User: What surface of the target does this minibinder cover? The target is a DinB family protein from Flavobacteriaceae.

Target sequence: MLKQATNQNLEYLEDILNQLNDDQFSRSLEILSKSTIGMHVRHILEFYTCLINAVKRNDVVDYDSRVRDTSLESSTLNCLNTIQNISEFLDGVNEDIDMKLRVNYALASNKEGDETITINTSLHRELQYNIEHAVHHLAIIKIGIRSLEDSFNLDENFGVAASTIRNKNACAQ

Starting binder: SEERIRKAKEIFKANREERKGVRRITDLLRELAREAGAGEEVFREIDGLQREIYGSFRELMSLVVELAA

Modelled complex:
């Protein structure tokens, strides 16, 4: 179930947010190409929030125009609060909702102007996208945390895709 | 202050465990409703009550954030 997979990834985030202080959270780390753990957490949470807002408002999903909240890369407490809001919404939502997604084909340079199209999607499909997006950022976050201190308690499946876990279990035979 | 933030995180951690407990209760209640042959309105009632409890937890956590600021 996609709600269960989302909740598992959110619990992984809660675990690290309870163990990190705000200084560690916002520290530029060379191993992350000078990005911070906070930047990666913010990215996960803003994407989920963008999707949820689109559902609540019966609106087009547009991750490029998502609301930015810089407190999500500086305050572990604000992240914990945001995670709770996401988890609460997902517990009550029907995944079988048709939606629209805005897609931008622009290159970074944009001298020819950006082109946007709107495609059909669903809450089910967007949750799958957000799960994979979160897994990739969690893997980066894991690297950052391990560079700080060995005392952090991380589940072995933190930042590991479900398909990878299944392959490990199958190969044990 | 760092002390207030630490206390706030203790409360968030406790809240996480309480939310899991609520989910456990409502999942068991859904099982009981199935065994009893309950209609769809009973399942909607369970969902509504769970949402109300989580809404109250959300309000508590909003206050926690405000007090830790």
């Amino acid at each position: 179930m996609l709600k269960q997979a989302t909740n598992q990834n959110l619990e992984y985030l809660e675990d690290i947010l309870n163990q990190l202080n705000d200084d560690q959270f916002s520290r530029s780390l060379e191993i992350l190409s000078k990005s911070t753990i906070g930047m990666h957490v913010r990215h996960i949470l803003e994407f989920y929030t963008c999707l949820i807002n689109a559902v609540k408002r019966n609106d087009v999903v547009d991750y490029d125009s998502r609301v930015r909240d810089t407190s999500l890369e500086s305050s572990t407490l604000n992240c914990l609060n945001t995670i709770q809001n996401i988890s609460e919404f997902l517990d009550g939502v029907n995944e079988d909702i048709d939606m629209k997604l805005r897609v931008n084909y622009a290159l970074a340079s944009n001298k020819e102007g950006d082109e946007t199209i709107t495609i059909n999607t669903s809450l089910h499909r967007e949750l799958q996208y957000n799960i994979e997006h979160a897994v990739h950022h969690l893997a980066i976050i894991k690297i950052g945390i391990r560079s700080l201190e060995d005392s952090f308690n991380l589940d072995e499946n933190f930042g590991v895709a479900a398909s990878t876990i299944r392959n490990k279990n199958a190969c044990a035979q | 202050s760092e002390e207030r933030i630490r206390k706030a995180k203790e409360i968030f951690k406790a809240n996480r465990e309480e939310r899991k407990g609520v989910r456990r209760i409502t999942d068991l209640l859904r099982e009981l409703a199935r065994e009893a042959g309950a209609g769809e309105e009973v399942f909607r009632e369970i969902d509504g009550l769970q949402r109300e409890i989580y809404g109250s937890f959300r309000e508590l956590m909003s206050l926690v954030v405000e007090l830790a600021a």

Advisor: It covers a mostly helical face, with an acidic stretch at target Glu11, Glu14 and Asp15, a hydrophobic patch at Leu77 and Leu80, and a polar strip from Asn81 to Glu88 and Asp91. Both binder helices lie against it. All structures and binding effects here are computed, and only experiments could confirm them.

User: What does M61R do to the starting design?

Advisor: Predicted affinity rises. On the binder's second helix, Met61 only packs against target Gln84. Arg61 keeps that contact, hydrogen-bonds to target Asn81 and Asn85, and forms a salt bridge with Glu88. A long, positive side chain seems to suit this polar strip. The swap is carried forward.

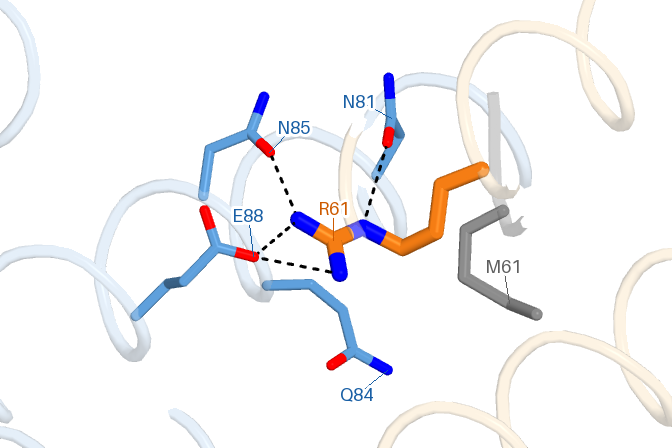
M61R beside target Asn81, Gln84, Asn85 and Glu88, with the old side chain gray, the new one orange and target residues blue. Only one of the repeated predictions is pictured each time, with dashes for its possible hydrogen bonds; some don't hold up in repeat predictions, and the text doesn't count them.

User: What about K9N/R61W?

Advisor: Predicted binding is much weaker, and the binder shifts position. Lys9, on the first helix, loses its hydrogen bonds to target Thr76 and the backbone of Leu17 and Leu20; Asn9 merely grazes Val160 and Ala162. Trp61 trades arginine's network for a hydrogen bond to target Asp15. Either swap could be responsible, and neither is kept.

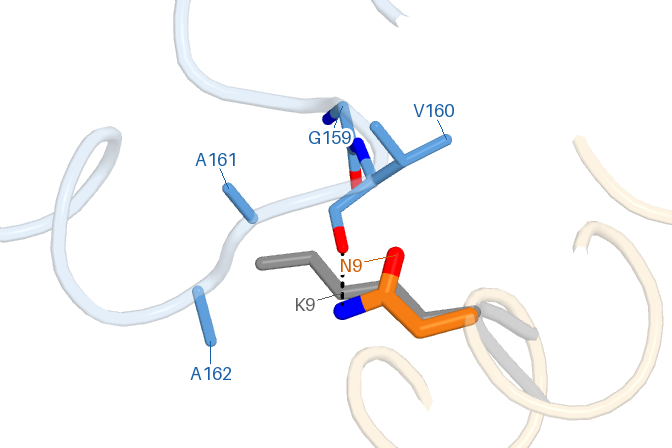
K9N near target Gly159, Val160, Ala161 and Ala162, with the old binder laid onto the new pose.

User: And K20R?

Advisor: Predicted affinity is about the same. In the best design so far, the binder's Lys20 only brushes target Glu11, whereas Arg20 forms a salt bridge with it. Exposed charge pairs compete with water, which may explain the lack of benefit. Lys20 stays.

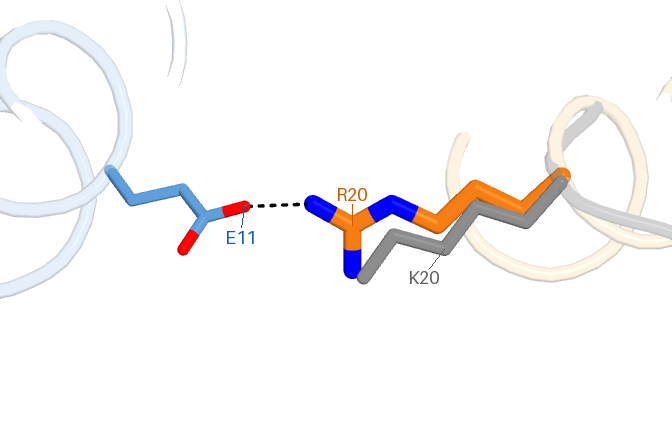
K20R beside target Glu11.

User: How does R24K/V65L fare?

Advisor: Predicted affinity rises sharply. Binder position 24 has no lasting target contact with either side chain. On the second helix, Val65 rests against target Asn81, and the longer Leu65 also reaches Leu77. That added hydrophobic packing is the likelier cause, though the swaps are not tested separately. Both join the best design so far.

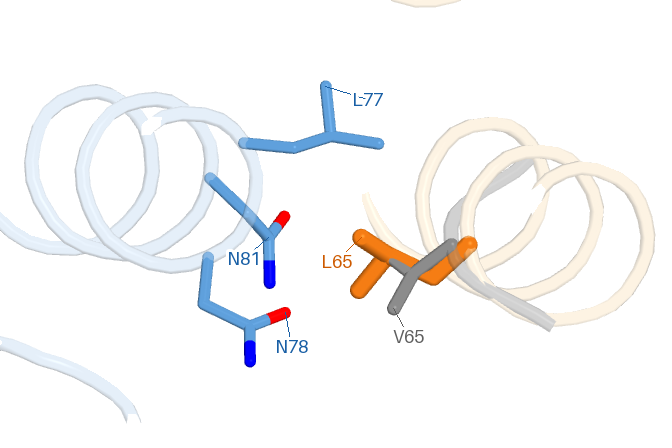
V65L beside target Leu77, Asn78 and Asn81.

User: What happens with Y54F?

Advisor: Predicted binding becomes far weaker. Tyr54, on the binder's second helix, lies against target Glu88 and Asp91 and hydrogen-bonds to Asp91. Phe54 keeps only the Glu88 contact. The side chains differ by just a hydroxyl, so that group appears to secure the ring against this acidic spot. Tyr54 is retained.

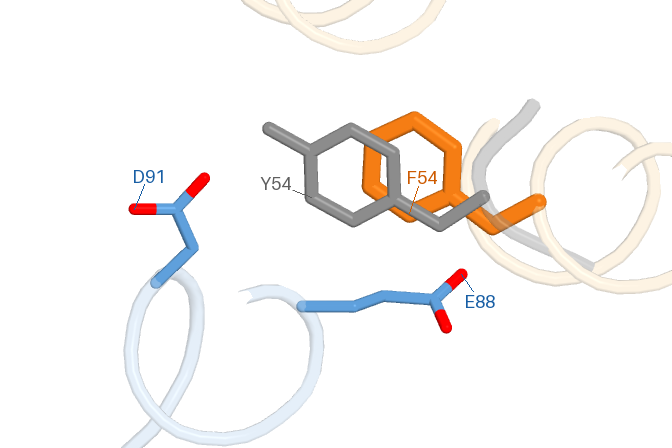
Y54F beside target Glu88 and Asp91.

User: What does R58Q do?

Advisor: It makes predicted binding stronger. The binder's Arg58 has a salt bridge with target Glu88, and Gln58 replaces it with a hydrogen bond. Elsewhere, binder Lys13 settles against target Asn18, and binder Arg19 against Ser87. With binder Arg61 already pairing with Glu88, a neutral partner may ease the crowding of positive charges. This becomes the best design so far.

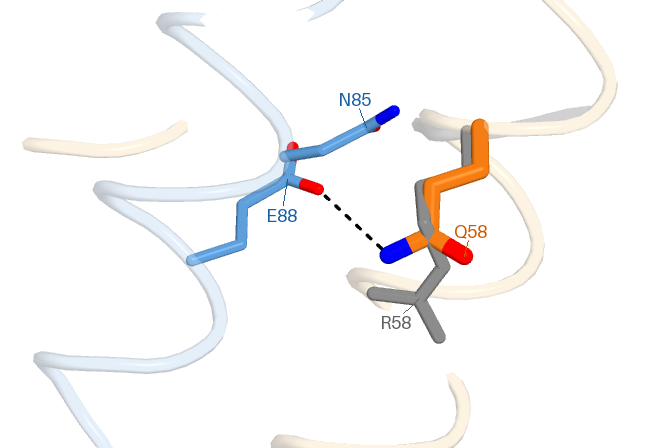
R58Q beside target Asn85 and Glu88.

User: And L65K/A68P?

Advisor: Predicted affinity falls steeply, and the binder adopts a different pose. Leu65's packing on target Leu77 and Asn81 disappears, as does Ala68's light touch on Leu77, and neither replacement holds a contact. Lysine puts a charge by a hydrophobic patch, and proline can disrupt the helix end, so either could contribute. Both are dropped.

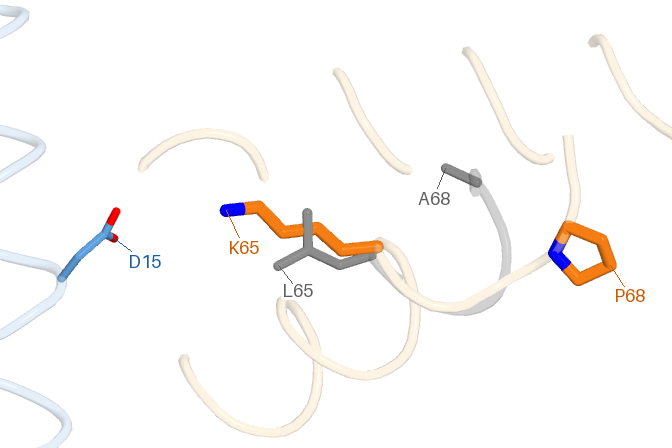
L65K/A68P with target Asp15, the old binder laid onto the new pose.

User: How about Y54A/Q58R?

Advisor: This design has much weaker predicted binding. The binder's Ala54 still touches target Glu88 but loses tyrosine's packing and hydrogen bond with Asp91. Arg58 regains its salt bridge to Glu88, although glutamine fared better there earlier. Both swaps may cost something, and the best design so far is unchanged.

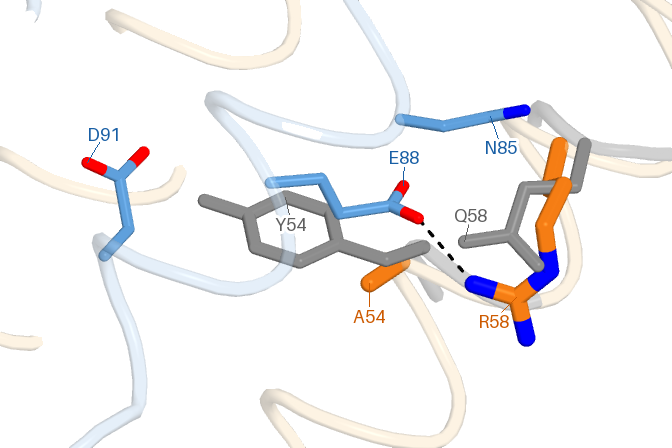
Y54A/Q58R beside target Asn85, Glu88 and Asp91.

User: What comes of F12V/L65Y?

Advisor: A large fall in predicted affinity. Phe12, on the binder's first helix, spreads across target Leu77, Leu80 and Asn81, while the smaller Val12 reaches only Leu80. Tyr65 keeps contact with target Leu77 but trades Asn81 for Asn78. Poorer coverage of the hydrophobic patch is a plausible cause, though the swaps' effects cannot be separated. Neither is carried forward.

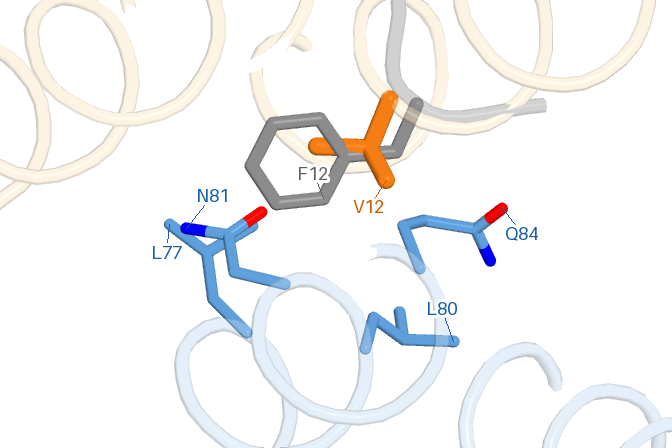
F12V beside target Leu77, Leu80, Asn81 and Gln84.

User: What if R61M restores the starting residue?

Advisor: Predicted binding is weaker. The binder's Met61 packs on target Gln84 but cannot make arginine's hydrogen bonds to Asn81 and Asn85 or its salt bridge with Glu88. New polar contacts from binder Asn15 and Arg19 apparently do not compensate. This mirrors the first design, and Arg61 stays.

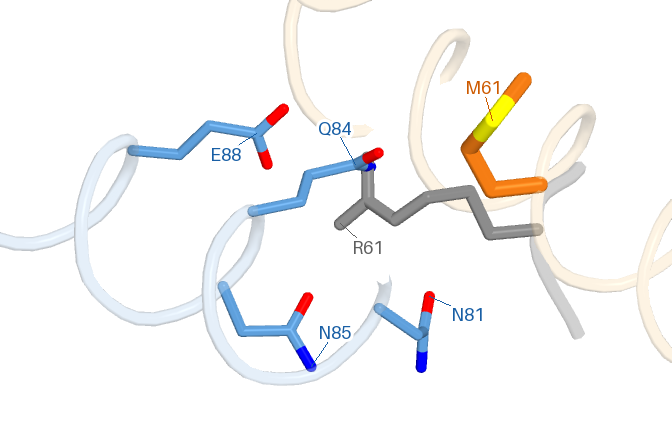
R61M beside target Asn81, Gln84, Asn85 and Glu88.

User: And Y54R?

Advisor: Predicted affinity drops a long way. Arginine might seem a natural partner for acidic residues, but the binder's Arg54 only packs against target Glu88 and loses Asp91. The site seems to need a hydrogen-bond donor held in place by a rigid ring, which a flexible positive chain does not supply. The swap is discarded.

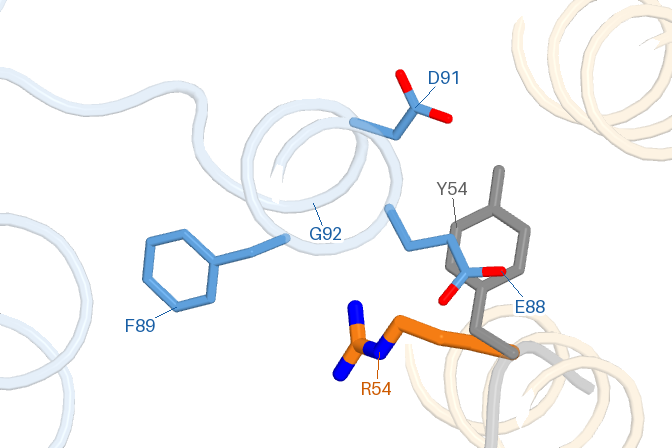
Y54R beside target Glu88, Phe89, Asp91 and Gly92.

User: What does E2R/Y54F give?

Advisor: Far weaker predicted binding. The binder's Glu2 has no stable target contact, and Arg2 gains a salt bridge with target Asp23. Phe54, however, again loses target Asp91. Since Y54F alone causes a large fall, it probably accounts for this one, with the new bridge unable to offset it. Neither swap is kept.

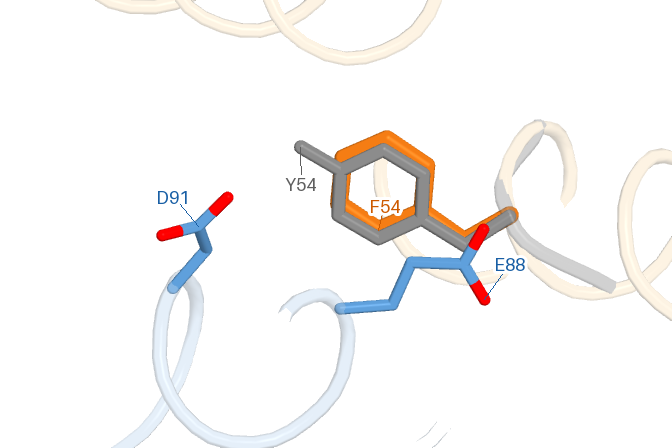
Y54F beside target Glu88 and Asp91.

User: How does R23A/R51E compare?

Advisor: Predicted affinity holds about level. Ala23, on the binder's first helix, still touches target Asp91, losing both arginine's salt bridge there and its closeness to the positive target Lys3. Those effects may cancel. Binder position 51 has no persistent contact before or after. The best design so far stands.

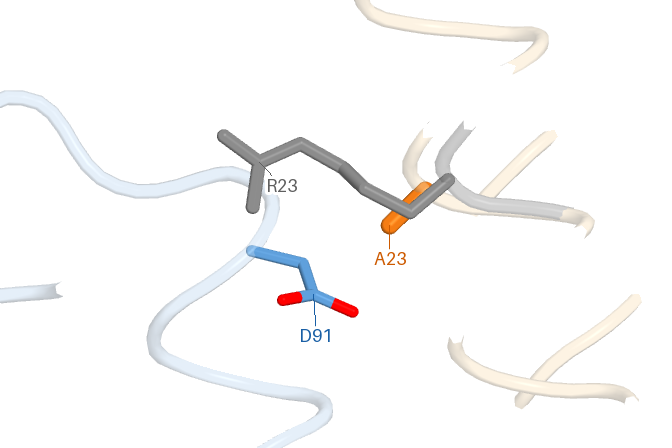
R23A beside target Asp91.

User: What about R16E?

Advisor: Predicted binding is essentially unchanged. The binder's Arg16 packs on target Glu14 and Gln84 and forms salt bridges with Glu14 and Asp15. Glu16 gives these up and puts a negative charge near Glu14. The contacts do not explain why this is tolerated. Arg16 remains.

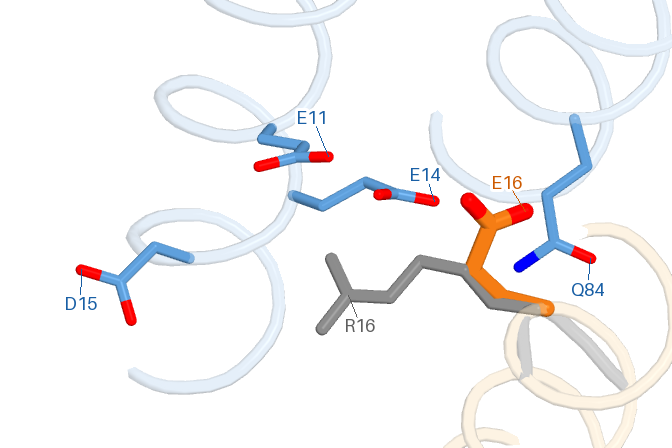
R16E beside target Glu11, Glu14, Asp15 and Gln84.

User: And R23K?

Advisor: There is no clear change in predicted affinity. The binder's Lys23 rests against target Asp91 without arginine's salt bridge or its approach to target Lys3. Together with the alanine result, this suggests the bridge adds little overall. Arg23 is kept.

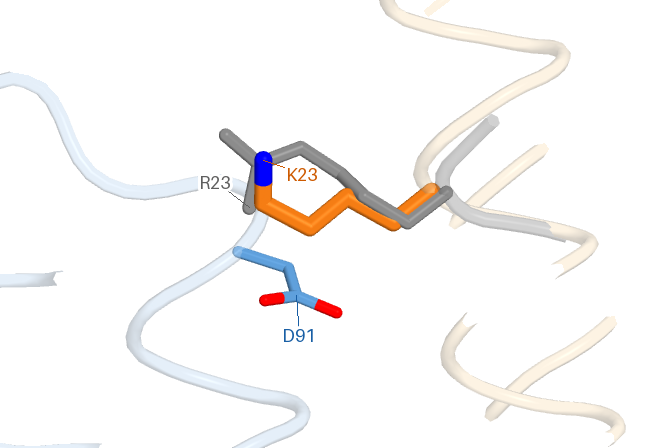
R23K beside target Asp91.

User: Which design is best overall, and what does this target want from a binder?

Advisor: The best carries R24K/R58Q/M61R/V65L, with a confidently modelled interface and much stronger predicted binding than the start.

Final binder: SEERIRKAKEIFKANREERKGVRKITDLLRELAREAGAGEEVFREIDGLQREIYGSFQELRSLVLELAA

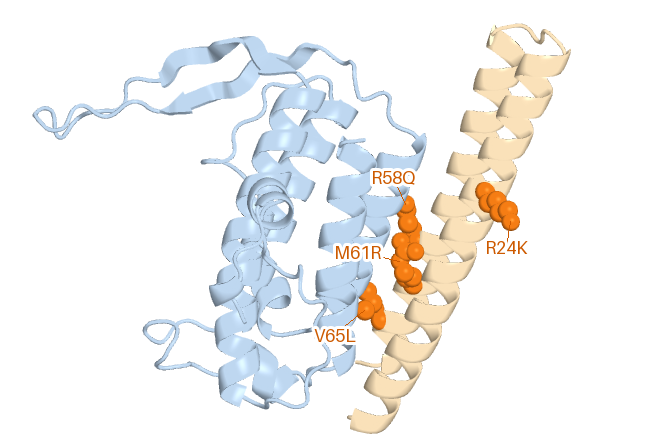
The whole final complex, with the target pale blue, the binder pale orange and side chains that differ from the start as orange spheres.

Along the binder's second helix, the predictions favor tyrosine at 54 to hydrogen-bond with target Asp91, neutral glutamine at 58 beside Glu88, and arginine at 61 to span Asn81, Asn85 and Glu88. They also favor hydrophobic cover over target Leu77 and Leu80 from binder Leu65 and Phe12, and binder Lys9 reaching target Thr76 and nearby backbone, although those positions are only changed alongside others.

They argue against replacing binder Tyr54 or Arg61, and more tentatively against a smaller residue at 12, a charge at 65 or proline at 68. Salt bridges from binder positions 16, 20 and 23 make little difference to predicted affinity, so well-placed hydrogen bonds and close packing appear to matter more than extra charge pairs.